User: The target is the phage tail assembly chaperone-like domain-containing protein from Candidatus Lambdaproteobacteria bacterium RIFOXYD2_FULL_50_16: MYKKQIFDDSVIRLDDHTFIPADPANRDWQTYQAWLAEGNQPEPAETDTQKQARLLGYLKTRRNRLLAESDPMVLPDFPGGVTQATLAYRQVLRDLPARFNSLASLEALTETDWPQRP

The starting design is a 65-residue minibinder: SIFDAIDKALRKAYLEYMKKKGIKKPEPEDAEEILEILKENHPEVVDYMDNEEALRELIELALEQ

Where does it sit?

Model: It spans two target surfaces. One is a strand-and-loop region with exposed F7, acidic D8 and D9, and nearby I12 and F19. The other is mostly helical, including R54, Y58, T61, R62 and R65, with E111 and W114 alongside. Nothing here has been made or tested, so all structures and binding outcomes are predictions.

User: What is the predicted effect of Y48W on binding?

Model: Neutral. In the binder's third helix, Y48 rests against target R62 and E111 and hydrogen-bonds to E111 and W114. Tryptophan keeps the bond to E111 and lies against W114 instead of bonding to it, apparently an even trade. The starting design remains the incumbent, the best so far.

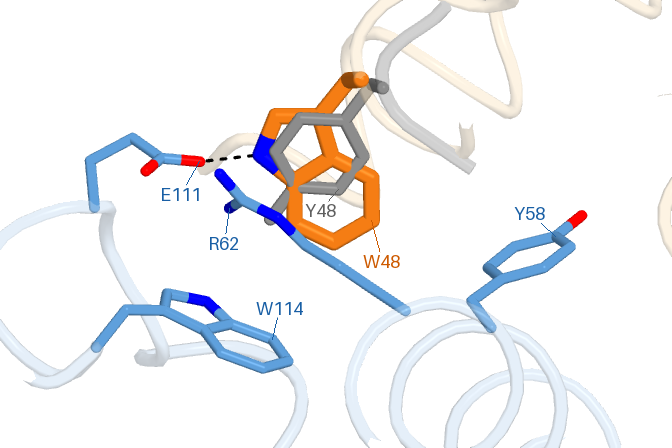
Y48W near target R62, E111 and W114, with the old side chain gray, the new one orange and target residues blue. Throughout, dashed lines are the polar contacts of just the one model drawn; a bond that most other predictions lack is treated as absent in the text.

User: Is the M18L variant expected to bind more tightly than the incumbent?

Model: No, less tightly. M18, in the binder's first helix, leans on target D8, which leucine only grazes. The shorter, branched side chain probably lacks the reach.

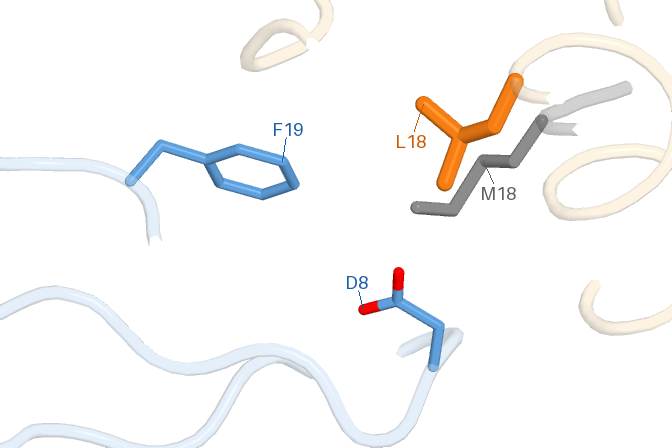
M18L beside target D8 and F19.

User: Does R11Q/K25I leave the target more firmly bound in the model?

Model: No, less firmly. In the first helix, the binder's R11 forms a salt bridge with target D9, hydrogen-bonds to the backbone of target I6, and touches F7 and D8. Glutamine retains only F7, bonding to its backbone. In the binder's loop, isoleucine keeps K25's contacts with target I12 and F19 and adds H17. The lost salt bridge is a plausible cause, but the replacements come together.

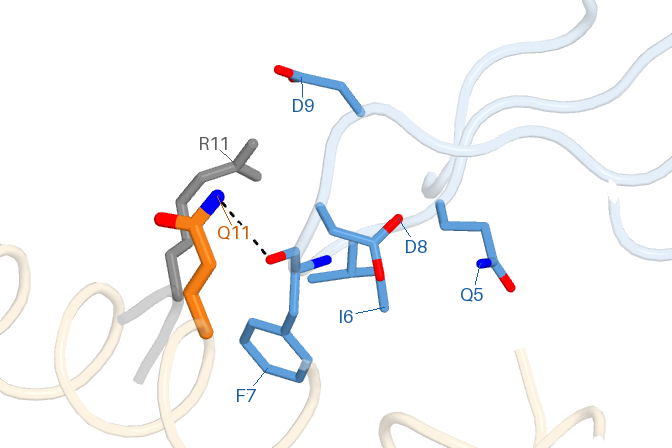
R11Q among target I6, F7, D8 and D9.

User: Is the R11M variant a stronger binder, by prediction?

Model: No, weaker. Methionine touches target F7 but gives up the salt bridge and the backbone hydrogen bond. This replacement stands alone, suggesting that arginine's charged, hydrogen-bonding tip matters beside the acidic loop.

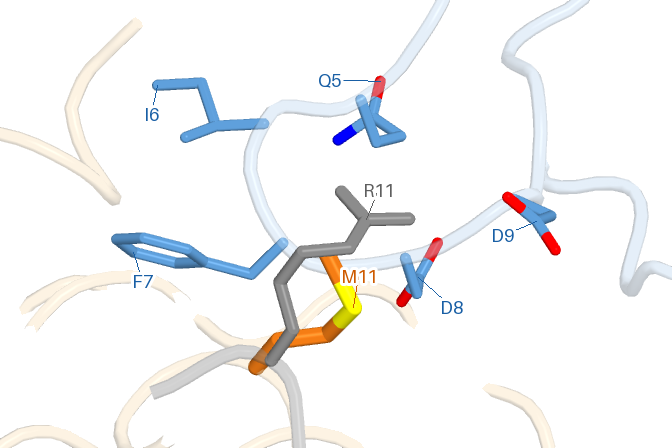
R11M with target F7, D8 and D9.

User: Which word fits the predicted binding of M49L, stronger or weaker?

Model: Stronger. Both side chains sit against target Y58 and T61 from the third helix. Leucine is less flexible and may fit there at lower cost, though the contacts don't settle it. Elsewhere, the binder's Q65 gains a hydrogen bond to target E46, while its D50 loses a salt bridge to target R65. M49L becomes the incumbent.

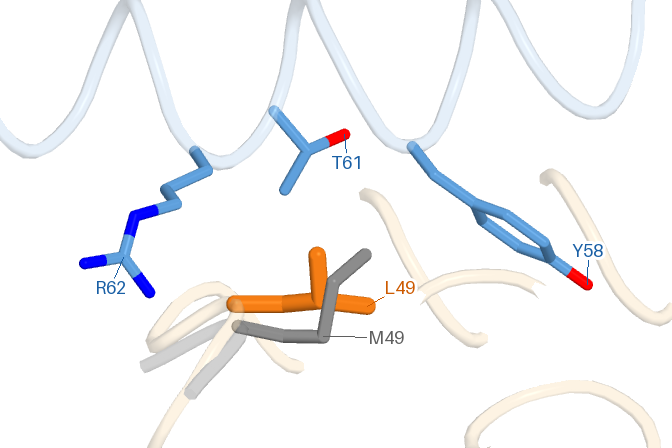
M49L against target Y58, T61 and R62.

User: Relative to that incumbent, is Y14E modelled as tighter or looser?

Model: Much looser. The ring of Y14, in the first helix, lies against target F7. Glutamate loses that contact and brings a negative charge close to target D8, so lost packing and repulsion probably both contribute.

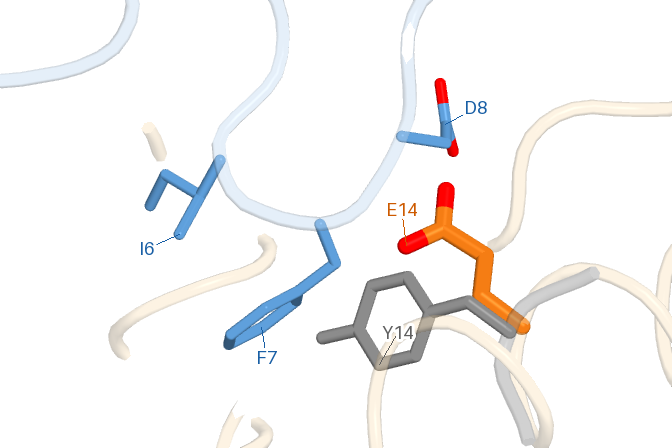
Y14E near target F7 and D8.

User: What does L49Y do to predicted binding, in brief?

Model: The effect is strongly negative. Tyrosine hydrogen-bonds to the backbone of target Y58, but its packing shifts from Y58 and T61 to T61 and R62. The binder's Y48, D50 and A54 all lose contacts, suggesting that the ring is too bulky and displaces its neighbours.

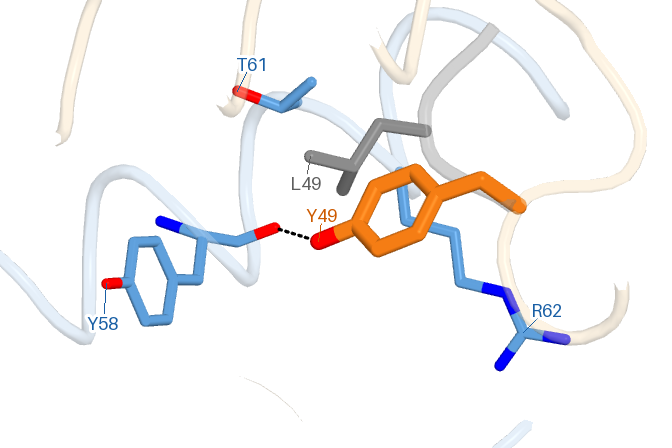
L49Y beside target Y58, T61 and R62.

User: Does L10M bind more tightly than the incumbent in the predictions?

Model: No, about as tightly. Leucine and methionine both reach target F7 from the first helix, and a hydrophobic side chain of similar size seems to serve equally well. The incumbent stays.

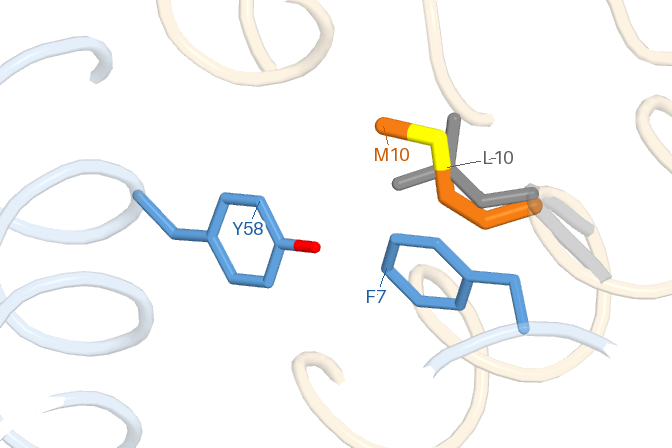
L10M with target F7 and Y58.

User: Would K25S/D50F be expected to hold the target more firmly?

Model: No, far less firmly. Serine keeps target F19 but loses I12, which lysine's long chain reaches. In the loop after the third helix, phenylalanine hardly meets target R65, against which D50 rests. Either replacement, or both, could be responsible.

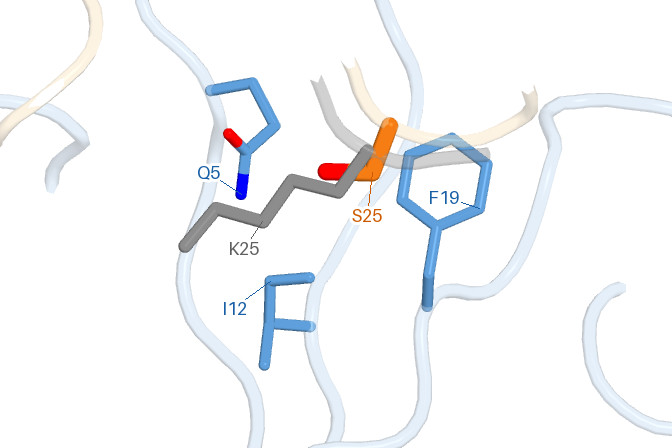
K25S near target I12 and F19.

User: Does D7N make a stronger predicted binder?

Model: No, a much weaker one. The binder's D7, in the first helix, forms a salt bridge with target R54 and a hydrogen bond with Y58. Asparagine has nearly the same shape and hydrogen-bonds to both, which points to the missing negative charge as the cause.

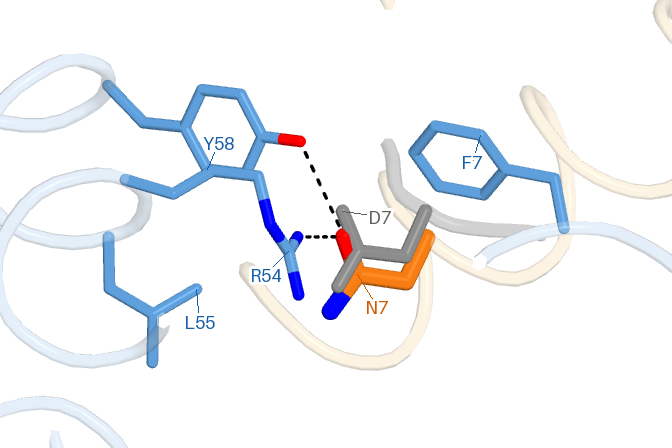
D7N facing target R54 and Y58.

User: Stronger or weaker: how does S1F/M18D come out in the model?

Model: Much weaker. At the binder's N-terminus, serine only brushes target E107 and L109, whereas phenylalanine settles against L106 and E107. Aspartate gives up M18's packing with target D8 and F19 and puts like charge near D8. That repulsion is the likelier culprit, though neither replacement is isolated.

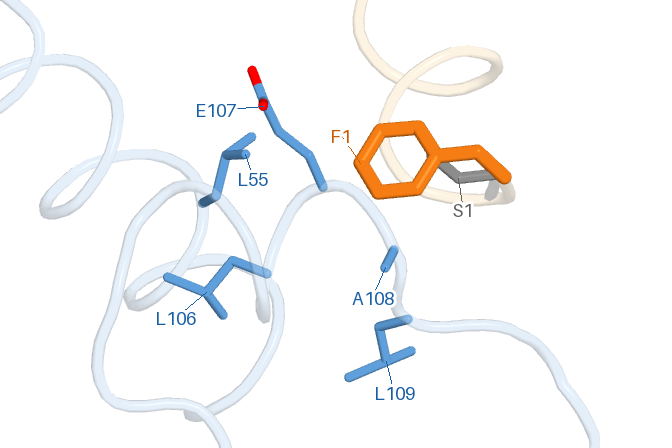
S1F near target L106, E107 and L109.

User: Is Y48F computed to be tighter or looser than the incumbent?

Model: Looser. Phenylalanine lies against target R62 and W114, but without the hydroxyl, the hydrogen bonds to E111 and W114 disappear. A ring alone seems insufficient at this partly polar spot.

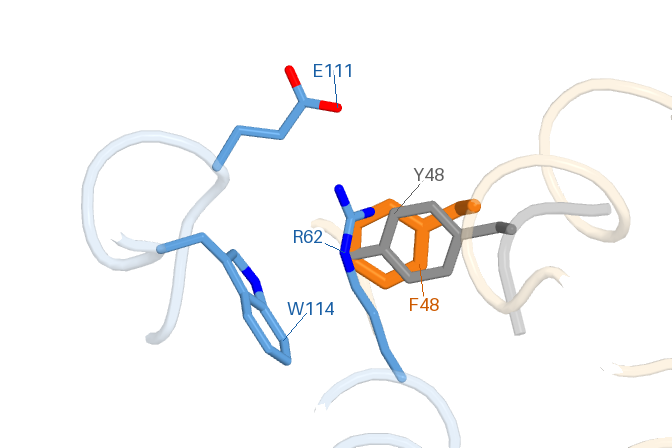
Y48F among target R62, E111 and W114.

User: How would you sum up the predicted effect of R11F/D50M?

Model: Strongly negative. Phenylalanine preserves the binder's contact with target F7 and D8 but cannot form the salt bridge to D9. Methionine at 50 leaves target R65 and finds no consistent partner. The result agrees with R11M, although the blame can't be divided between these replacements.

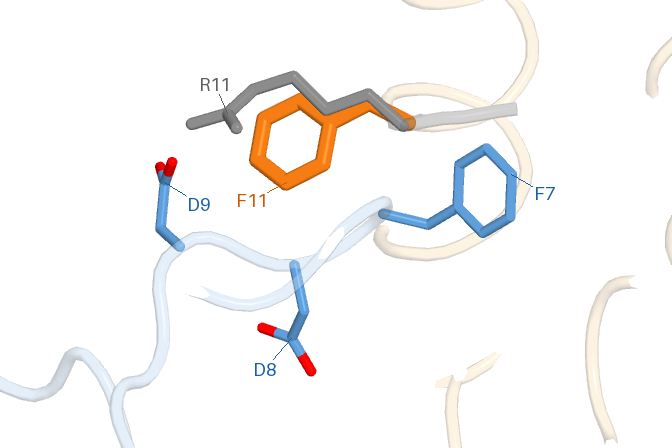
R11F beside target F7, D8 and D9.

User: Should the D7W variant bind more tightly, going by the model?

Model: No, far less tightly. The model cannot place this binder reliably, so its contacts are unknown. Tryptophan removes the charge that pairs with target R54 and presumably crowds the space beside Y58.

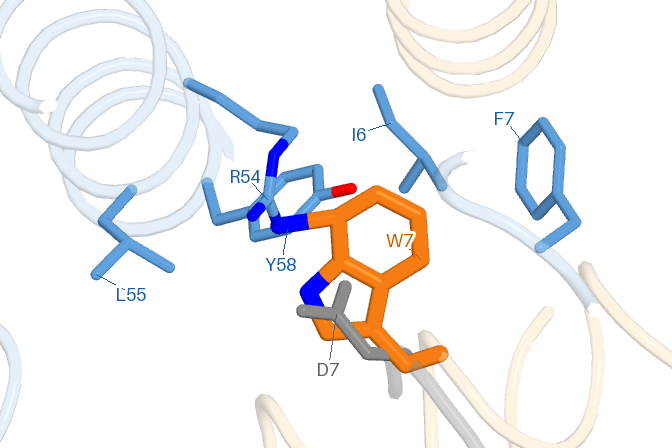
D7W with target F7, R54 and Y58.

User: Is the target predicted to be held more firmly with L15I?

Model: No, about as firmly. L15, in the first helix, touches target D8, while isoleucine only skims F7 and D8. That contact seems to contribute little, and the incumbent is unchanged.

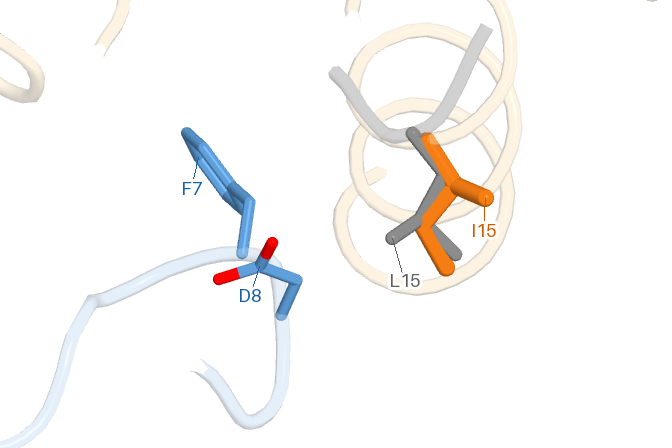
L15I near target F7 and D8.

User: Is L10S expected to be a stronger binder?

Model: No, it is much weaker. Serine still touches target F7, so the partner alone doesn't explain the drop. Since methionine is tolerated, this position probably needs enough hydrophobic bulk to cover the ring. Serine may also destabilize the helix.

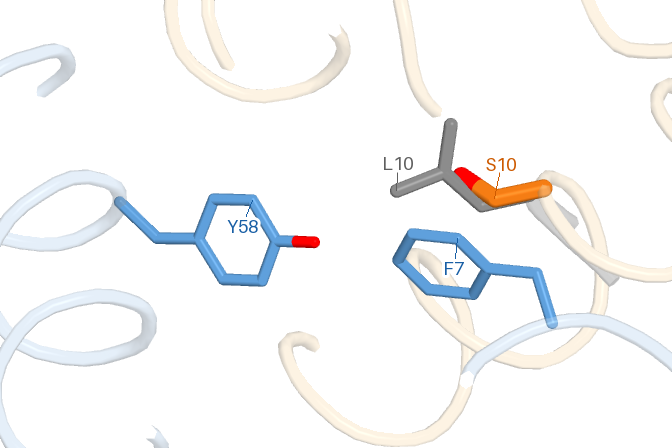
L10S beside target F7 and Y58.

User: For L15F/M18K, is predicted binding stronger or weaker?

Model: Stronger. Phenylalanine at 15 loses leucine's contact with target D8 and has no lasting partner. Lysine at 18 gives up target F19 but keeps the packing against D8 and adds a salt bridge to it. That charge pairing is a plausible explanation, though neither replacement is tried alone. Both join M49L in the incumbent.

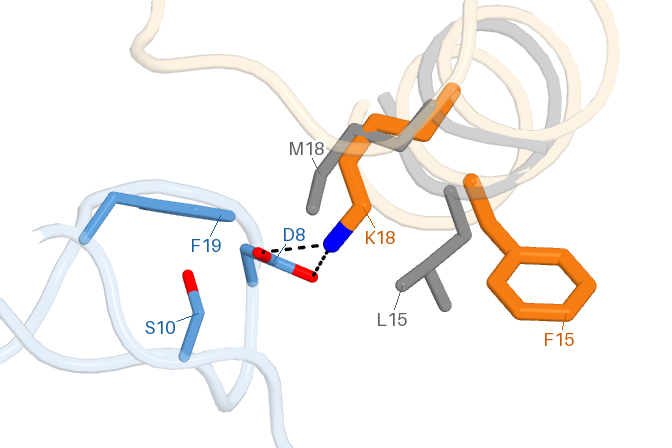
L15F/M18K near target D8, S10 and F19.

User: Against this incumbent, is Y48W predicted to be tighter or looser?

Model: Looser. Tryptophan again keeps the hydrogen bond to target E111 and exchanges the one to W114 for packing. The same replacement is neutral in the starting design, and the contacts don't clearly explain the difference. Its effect may depend on the rest of the binder. Y48 stays.

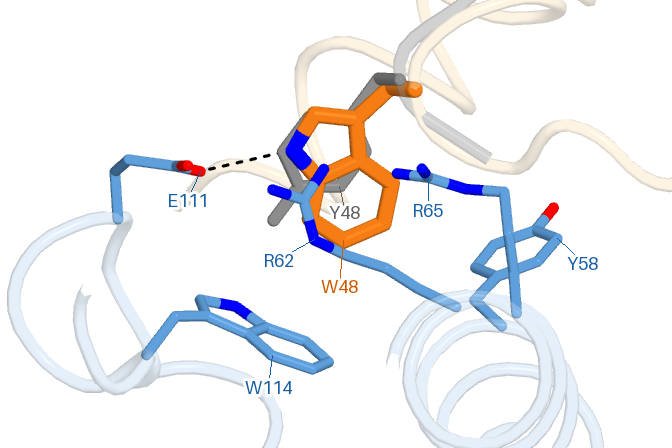
Y48W with target R62, R65, E111 and W114.

User: What is the computed effect of D50G?

Model: Positive. In the incumbent, the binder's D50 forms a salt bridge with target R65 but also sits near negatively charged E69. Glycine gives up the bridge and removes that repulsion, and the backbone of the binder's D47 gains a hydrogen bond to R65. Phenylalanine and methionine also remove the charge, yet appear in much poorer paired variants, so glycine's small size or backbone freedom may matter too. D50G is carried forward.

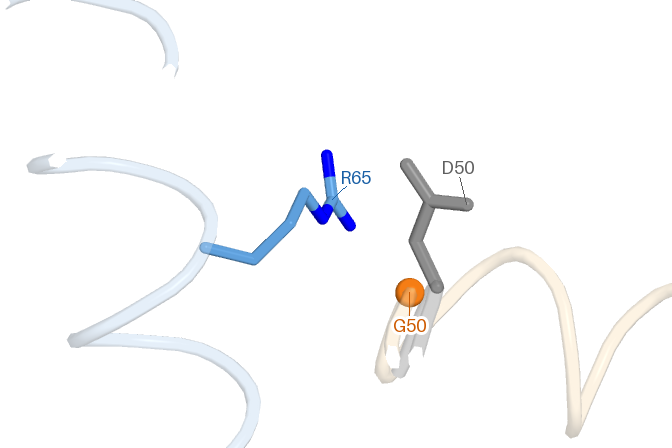
D50G beside target R65.

User: Which design is best overall?

Model: It is L15F/M18K/M49L/D50G, with a confidently modelled interface and far better predicted binding than the start: SIFDAIDKALRKAYFEYKKKKGIKKPEPEDAEEILEILKENHPEVVDYLGNEEALRELIELALEQ

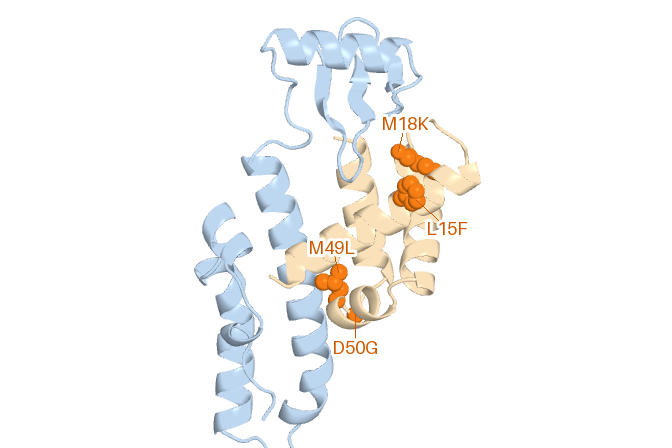
The final complex, with the target pale blue, the binder pale orange and side chains that differ from the start as orange spheres.

User: What does this target want from a binder?

Model: The predictions favor matched charges around hydrophobic packing. On the binder's first helix, that means aspartate at 7 for target R54 and Y58, and arginine at 11 for target D9. Lysine at 18 suits target D8, though its support comes from a paired replacement. Target F7 is best covered by leucine or methionine at binder position 10 and tyrosine at 14, while position 15 appears tolerant.

Across the helical surface, the predictions favor tyrosine at binder position 48 for its hydrogen bonds to target E111 and W114, leucine at 49 against target Y58 and T61, and glycine at 50. The binder's F3 and L58 also lie against target Y58, but are never varied.

They disfavor acidic side chains near target D8, loss of charge at binder positions 7 or 11, serine at 10, a bulky ring at 7 or 49, and removal of the hydroxyl at 48.